User: How can a small protein grip a site that mixes acidic and basic side chains with greasy patches and exposed backbone? The target is YyaT, an uncharacterized Bacillus subtilis protein, and the design is a 73-residue minibinder.

Target: MNIKRITTEADLHEALKIRRGVFIEEQHVSEADEFDEFDTLQEQCQHILVYHENQPVGTGRARIVGHTAKLERICILKPYRKYGLGKIIVSGLEEIMKEKGLTSYKLHGQTQAAGFYQKLGYQISSQEFMEDGIPHVLMTKEISRNIT

Starting binder: MSIYDEIAPYLTPAELEEFAAALREARRQFSPGMSDEERRRLLGKVFRRFRYQAAASKGSYEFFFENFFYNRQ

Predicted starting complex, target first:
């Protein structure tokens, strides 16, 4: 399994193609709602690709919101969801943001997937709410600062 | 295959009735001036809700992750 921090427009384009396949084509999110101003290589926006057999098959985005890293746009192409890649995406985004000094992390987890994030050290920090037509909970995590 | 046909086999009769009703309600909100994007938002929200519900009806953590691993927001 291989991951790459996105630092080029070509790799960002690959991530956007994966998100199109999952969020627009599979999940029927409108294009205007899916792509936004955080789809850039600016320092506060970090993106990764995950690979299976040398093909980019998954992606995730993290952005800095105040003092918290917000993880979002995490997805894997449907045939590749059985290879444990979700953990790799989340951990990869956390490592990038930990290197930037962030200790607080959050995401909106689909309620049925909360156990996945809990195994990664996240906790439920809200009551259930509807987002994108799907029940979600706020998931939060605190990680020790990497002081060097 | 339509999005309806993809989801419907995995819903209970009660859930199927809810799905059909939600689709009718979304279509009731259509207007002649409504853009394709606006129609997509109304229908897409219904499809995501019931696709999620179909996954939950299977009752398997593995099935859910093999079909629905994503976290958009």
């Amino acid at each position: 399994m291989n991951i790459k921090r996105i630092t080029t427009e070509a790799d960002l384009h690959e991530a956007l193609k994966i998100r199109r396949g999952v969020f627009i084509e599979e999940q029927h999110v409108s294009e205007a709602d899916e792509f936004d101003e955080f789809d850039t290589l600016q320092e506060q926006c970090q993106h990764i690709l995950v690979y299976h057999e040398n093909q980019p098959v998954g992606t995730g985005r993290a952005r800095i919101v105040g003092h918290t890293a917000k993880l979002e746009r995490i997805c894997i192409l449907k045939p590749y969801r059985k290879y444990g890649l979700g953990k790799i995406i989340v951990s990869g985004l956390e490592e990038i943001m930990k290197e930037k000094g962030l200790t607080s992390y959050k995401l909106h987890g689909q309620t049925q997937a909360a156990g996945f994030y809990q195994k990664l050290g996240y906790q439920i920090s809200s009551q259930e709410f509807m987002e994108d037509g799907i029940p979600h909970v706020l998931m939060t995590k605190e990680i020790s600062r990497n002081i060097t | 295959m339509s999005i309806y046909d993809e989801i419907a086999p995995y819903l209970t009769p009660a859930e199927l009735e809810e799905f059909a009703a939600a689709l009718r309600e979304a279509r009731r909100q259509f207007s002649p001036g409504m853009s394709d994007e606006e129609r997509r938002r109304l229908l897409g929200k219904v499809f995501r809700r019931f696709r999620y519900q179909a996954a939950a009806s299977k009752g398997s953590y593995e099935f859910f992750f093999e079909n629905f691993f994503y976290n958009r927001q």

Expert: It has to repay the cost of stripping water from polar groups while fitting the nonpolar ones. All structures and binding effects here are computed, not measured. Each candidate is compared with the baseline, the best design so far.

User: How does proline in place of Ile3, with glycine in place of Phe69, compare with the start?

Expert: It probably matches it, so the baseline stays. Pro3, in the first helix, still touches target His28. Loop residue 69 trades packing against target Ile74, Ile76 and Phe116 for a backbone hydrogen bond to Ile76, suggesting that its ring is dispensable.

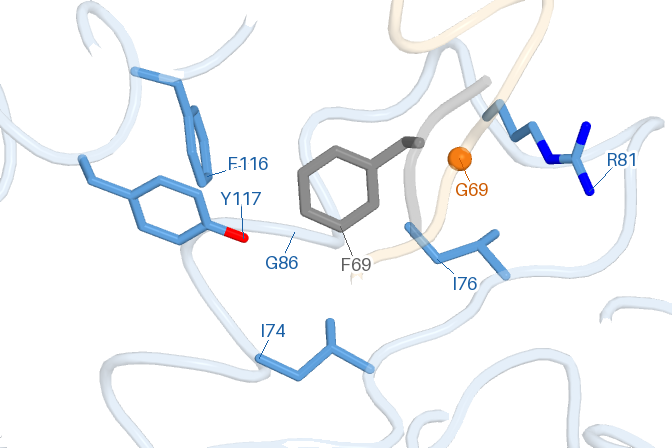
Glycine (orange) in place of Phe69 (gray), with target Ile74, Ile76 and Phe116 (blue). The close-ups each come from a single predicted structure, whose polar contacts are dashed; a bond that most other predictions lack is treated as absent in the text.

User: Suppose it has tyrosine in place of Phe47, serine in place of Phe65, isoleucine in place of Phe69 and phenylalanine in place of Tyr70. Is it a poorer binder?

Expert: No, it is predicted to be about as good, and the baseline stands. Without its hydroxyl, loop residue 70 loses side-chain hydrogen bonds to target Gln27 and Gln110. Tyr47 gains packing against target Gln27 and His28, and Ser65 bonds to the backbone of target Arg81, perhaps compensating.

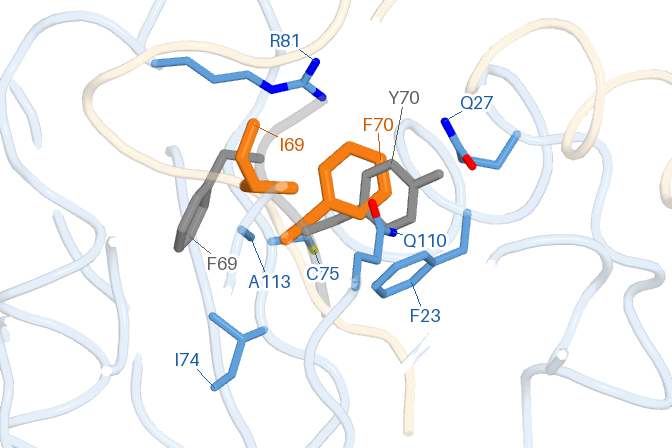
Phenylalanine in place of Tyr70 and isoleucine in place of Phe69, with target Phe23, Gln27 and Gln110.

User: Is aspartate in place of Glu37, with tyrosine in place of Phe47, expected to enhance or reduce affinity?

Expert: It is expected to enhance it, and both third-helix mutations enter the baseline. Glu37 hydrogen-bonds to target Ser30, whereas the shorter Asp37 engages the backbone of target Glu31 and Ala32, despite the nearby negative charge. Tyr47 rests against target His28, which phenylalanine only grazes. Either change could be responsible.

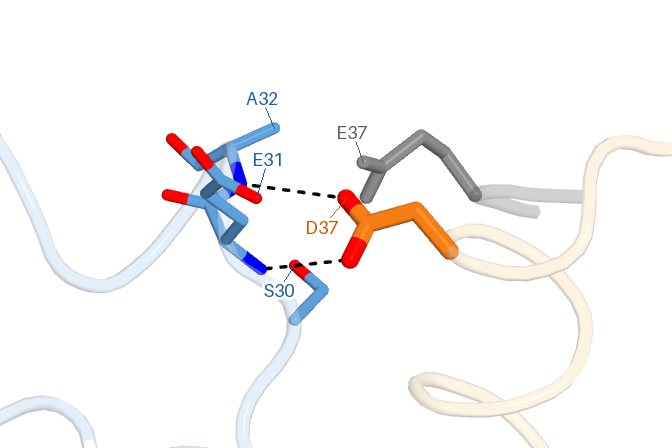
Aspartate in place of Glu37, with target Ser30, Glu31 and Ala32.

User: Classify the effect on binding of valine in place of Ile3, tyrosine in place of Glu18, proline in place of Ala56 and serine in place of Asn71.

Expert: Predicted binding is greatly decreased, so the candidate is dropped. No reliable complex emerges to explain why. Serine may be too short for Asn71's hydrogen bonds to target His108 and Tyr117, and proline may disrupt the third helix.

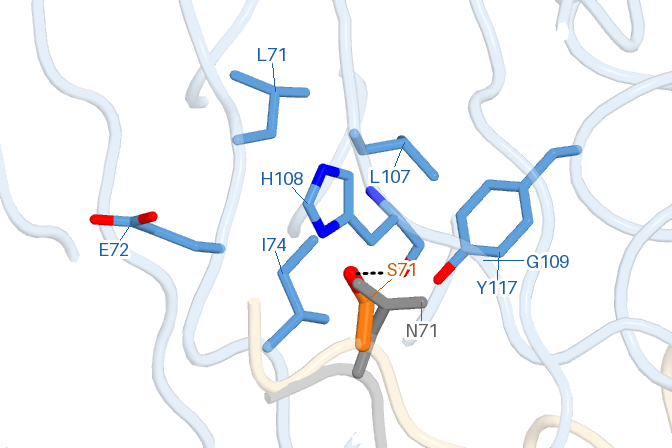
The site of serine in place of Asn71, with target Ile74, His108 and Tyr117.

User: Should glutamate in place of Leu43, with lysine in place of Ala56, keep, gain or lose binding?

Expert: It is likely to keep it, leaving the baseline unchanged. Position 43 has no lasting target contact either way. Lys56 gains packing and a hydrogen bond with target Gln112, but binder Tyr52 loses its own bond there.

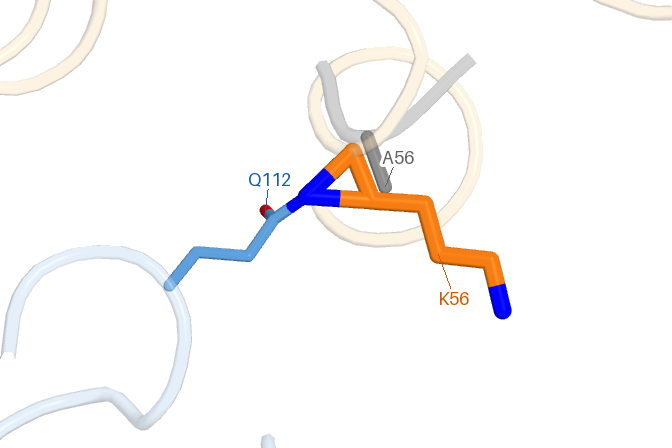
Lysine in place of Ala56, with target Gln112.

User: Would I regret ordering glutamate in place of Gln29, lysine in place of Ala56, tyrosine in place of Asn67 and proline in place of Tyr70?

Expert: No, predicted binding improves slightly, and all four join the baseline. Pro70 gives up the hydrogen bond to target Gln27 but keeps the backbone bond to Gln110 and nestles against Val22 and Phe23. Tyr67 meets target Lys82, while Glu29 and Lys56 make no persistent contact. Proline may stiffen the loop, though its contribution is not isolated.

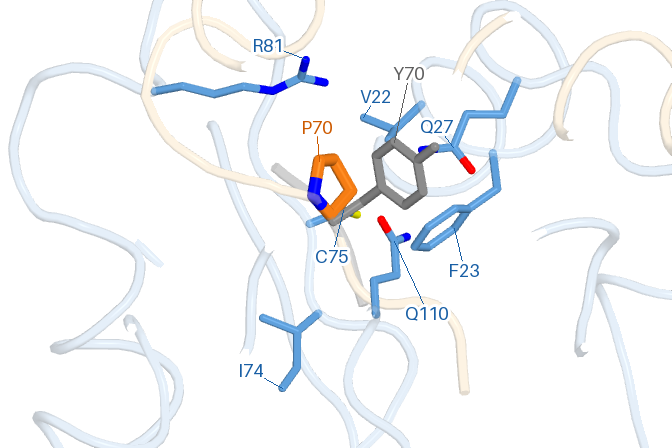
Proline in place of Tyr70, with target Val22, Phe23 and Gln110.

User: Evaluate methionine in place of Arg51, proline in place of Tyr61, asparagine in place of Tyr67 and tyrosine in place of Pro70.

Expert: This probably matches the baseline, which stays. Met51 cannot keep arginine's salt bridge to target Glu26, but Tyr70 hydrogen-bonds to that glutamate and to target Arg81, possibly offsetting the loss.

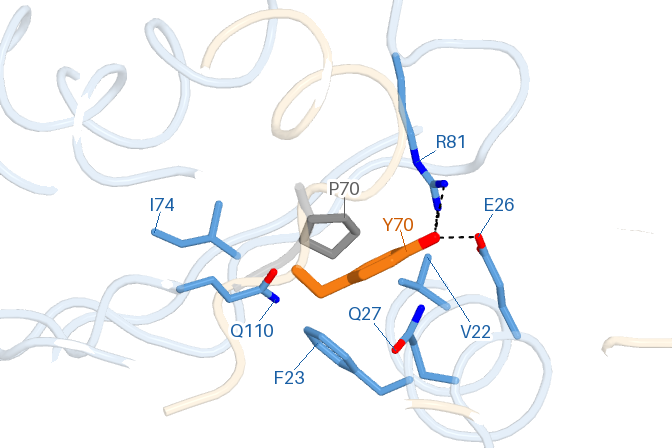
Tyrosine in place of Pro70, with target Phe23, Glu26 and Arg81.

User: With phenylalanine in place of Arg49, tryptophan in place of Tyr67, asparagine in place of Phe69 and serine in place of Pro70, would binding be poorer?

Expert: No, modelled binding is about the same, and nothing carries forward. The loop changes partners: Trp67 covers target Ile76 and Phe116, Asn69 takes over the bond to target Gln110, and Ser70 bonds to target Gly109 and Tyr117. This stretch seems to have several comparable arrangements.

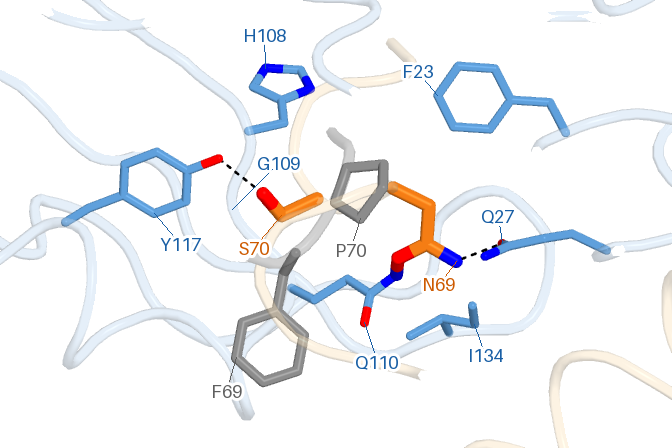
Serine in place of Pro70 and asparagine in place of Phe69, old binder overlaid on the new pose, with target Gln27, Gln110 and Tyr117.

User: Is valine in place of Tyr67 affinity-enhancing or affinity-reducing?

Expert: It is expected to be slightly enhancing, and becomes the baseline. Tyrosine leans on target Lys82, whereas valine has no regular partner, so the contacts do not explain the gain.

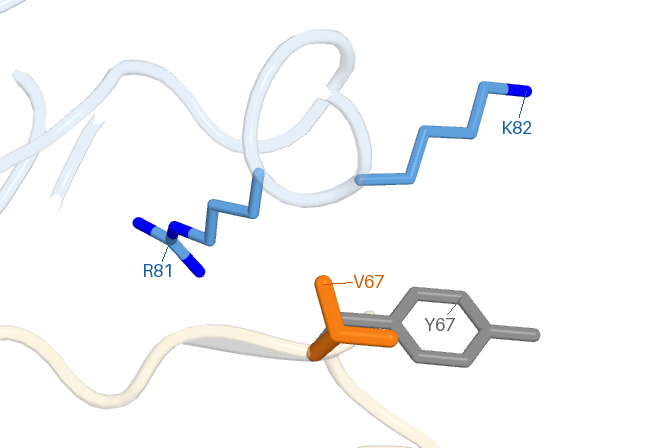
Valine in place of Tyr67, with target Arg81 and Lys82.

User: Is binding increased, decreased or unchanged by methionine in place of Arg51, alanine in place of Lys56, asparagine in place of Val67 and tyrosine in place of Pro70?

Expert: Essentially unchanged in the prediction, so the baseline holds. The salt bridge to target Glu26 disappears again, while Asn67 hydrogen-bonds to target Lys78 and Tyr70 to target Gln27. These exchanges may cancel out.

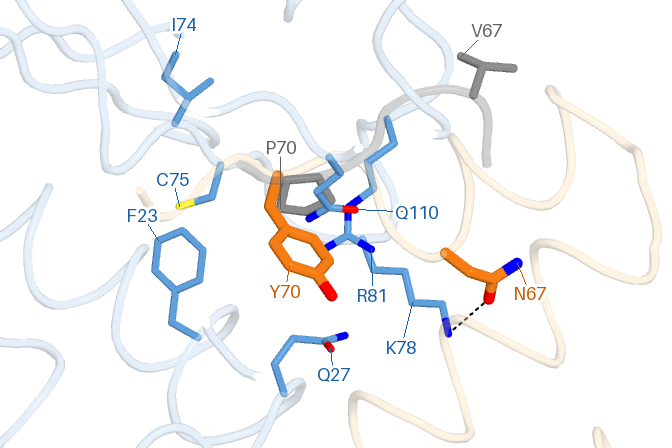
Tyrosine in place of Pro70 and asparagine in place of Val67, with target Gln27, Lys78 and Arg81.

User: Does a candidate with methionine in place of Arg40, tyrosine in place of Arg51, aspartate in place of Pro70 and leucine in place of Arg72 keep, gain or lose binding?

Expert: It is likely to lose a great deal, and is set aside. Arg72, in the binder's tail, forms salt bridges with target Glu34 and Asp132. Leucine cannot, and lies by target Phe116 in a shifted pose. Met40 also lacks arginine's bond to the backbone of target Ile24. Lost positive charge plausibly matters, but no single mutation can be blamed.

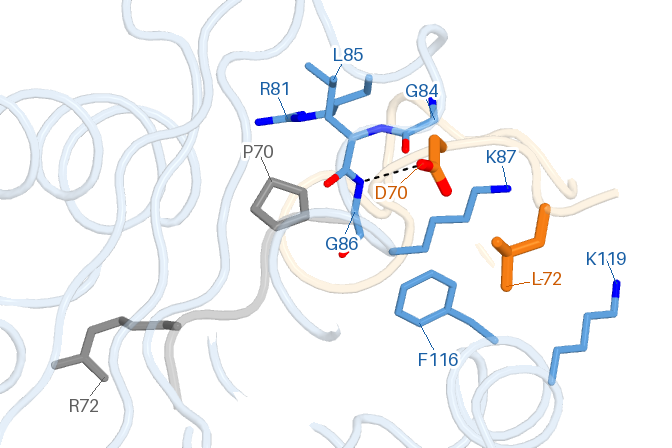
Aspartate in place of Pro70 and leucine in place of Arg72, old binder overlaid on the new pose, with target Arg81, Lys87 and Phe116.

User: Binding-wise, would I regret tyrosine in place of Arg48, leucine in place of Tyr52, tyrosine in place of Glu66 and valine in place of Arg72?

Expert: Probably; computed binding is far worse, and the baseline stays. The binder cannot be placed with confidence. Besides Arg72's salt bridges, the mutations remove the Arg48 side chain that bonds to the target backbone at Gln27, His28 and Asp132, so two anchors may be going at once.

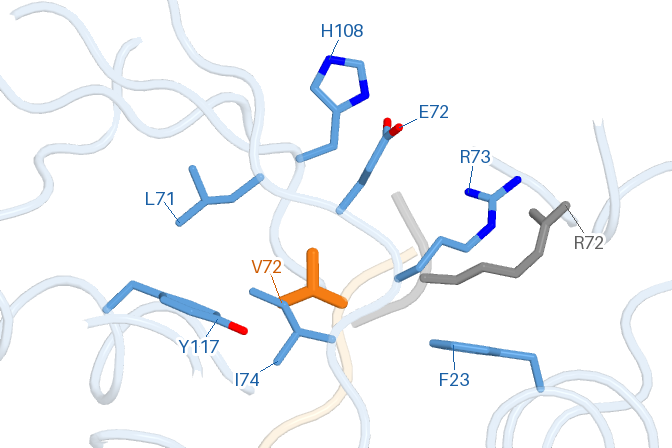
The site of valine in place of Arg72, with target Phe23, Arg73 and Ile74.

User: How does leucine in place of Phe65 compare with the baseline?

Expert: It probably performs alike, and is not adopted. In the fourth helix, leucine settles against target Arg81, which phenylalanine merely brushes. An aromatic ring appears unnecessary here.

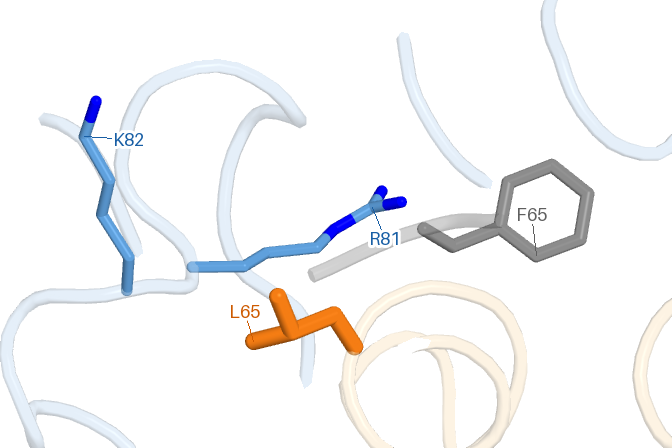
Leucine in place of Phe65, old binder overlaid on the new pose, with target Arg81 and Lys82.

User: Suppose there is phenylalanine in place of Asn71. Is the binder poorer?

Expert: Yes, it is predicted to be poorer, so Asn71 stays. Backbone pairing with target Arg73 and Ile74 survives, and the ring adds packing against target Phe116, but the hydrogen bond to target His108's backbone goes and the pose moves. A compact amide apparently suits this spot better than hydrophobic bulk.

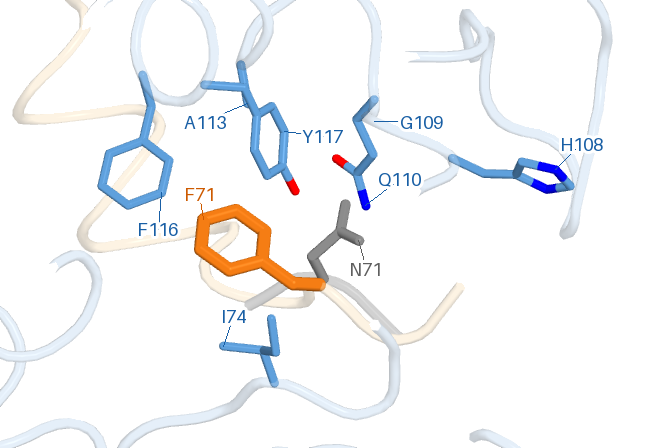
Phenylalanine in place of Asn71, with target Ile74, His108, Phe116 and Tyr117.

User: Should threonine in place of Ile3, tyrosine in place of Gly44, arginine in place of Val67 and methionine in place of Arg72 enhance or reduce affinity?

Expert: They are expected to reduce it sharply, and none is kept. With no dependable structure, the cause is uncertain. Methionine is long but lacks Arg72's charge, and tyrosine may crowd target Gln27 and His28, which lie close to Gly44.

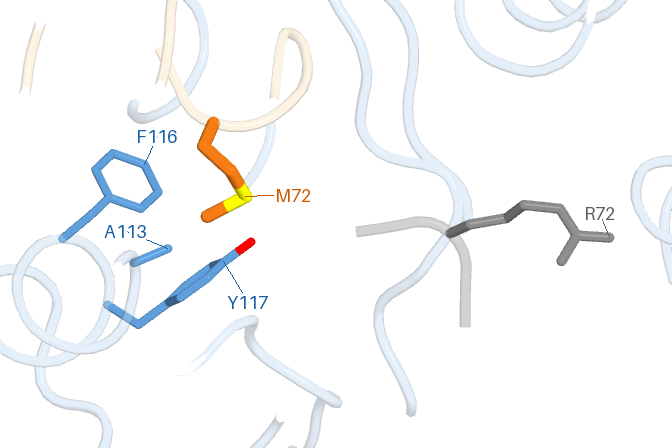
Methionine in place of Arg72, old binder overlaid on the new pose, with target Ala113, Phe116 and Tyr117.

User: Classify the effect of glycine in place of Arg72.

Expert: Predicted binding is decreased, so arginine remains. Glycine loses the salt bridges to target Glu34 and Asp132 and the packing against target Phe23 and Val29, and the binder shifts. This lone mutation supports Arg72 as an anchor, though the larger losses in combination may also reflect the accompanying changes.

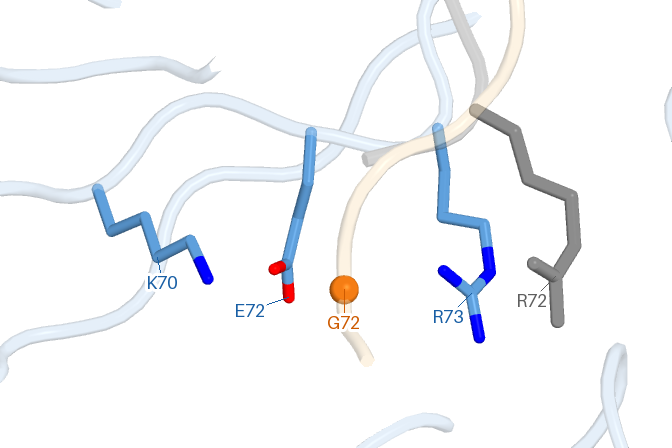
Glycine in place of Arg72, old binder overlaid on the new pose, with target Lys70, Glu72 and Arg73.

User: Which design comes out best overall?

Expert: The baseline carrying Glu29, Asp37, Tyr47, Lys56, Val67 and Pro70. Its predicted binding is far better than the start's, with moderate confidence in the interface.

Final binder: MSIYDEIAPYLTPAELEEFAAALREARREFSPGMSDDERRRLLGKVYRRFRYQAAKSKGSYEFFFEVFFPNRQ

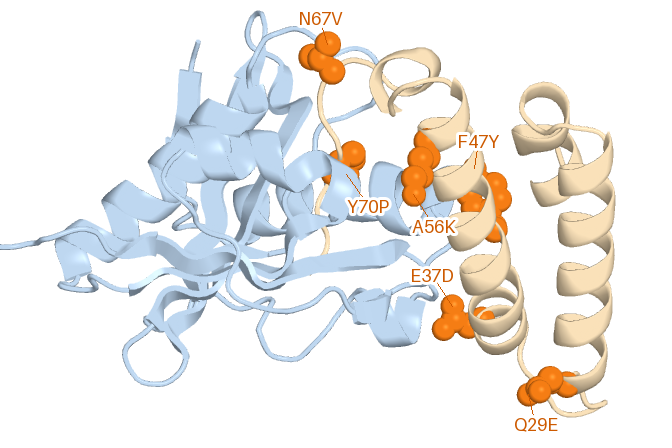
The final complex, target pale blue and binder pale orange, with side chains that differ from the start as orange spheres.

User: What does this target want from a binder?

Expert: The predictions favor a tail that pairs with the backbone of target Arg73 and Ile74. It should carry arginine at binder position 72, bridging target Glu34 and Asp132, and asparagine at 71, reaching target His108's backbone.

On the binder's third helix, they favor Asp37 and Tyr47 together: a short carboxylate for target backbone and an aromatic ring against target His28. Binder Arg40 and Arg48 donate hydrogen bonds to target backbone, and Tyr52 covers target Ile134 and Pro135, although none of these is varied alone.

Binder positions 65, 67, 69 and 70 tolerate varied side chains, and extra contacts there need not help. Avoid an uncharged residue at 72 or a bulky ring at 71, and be wary of proline in the third helix or bulk at 44, both seen only in combinations with much weaker predicted binding.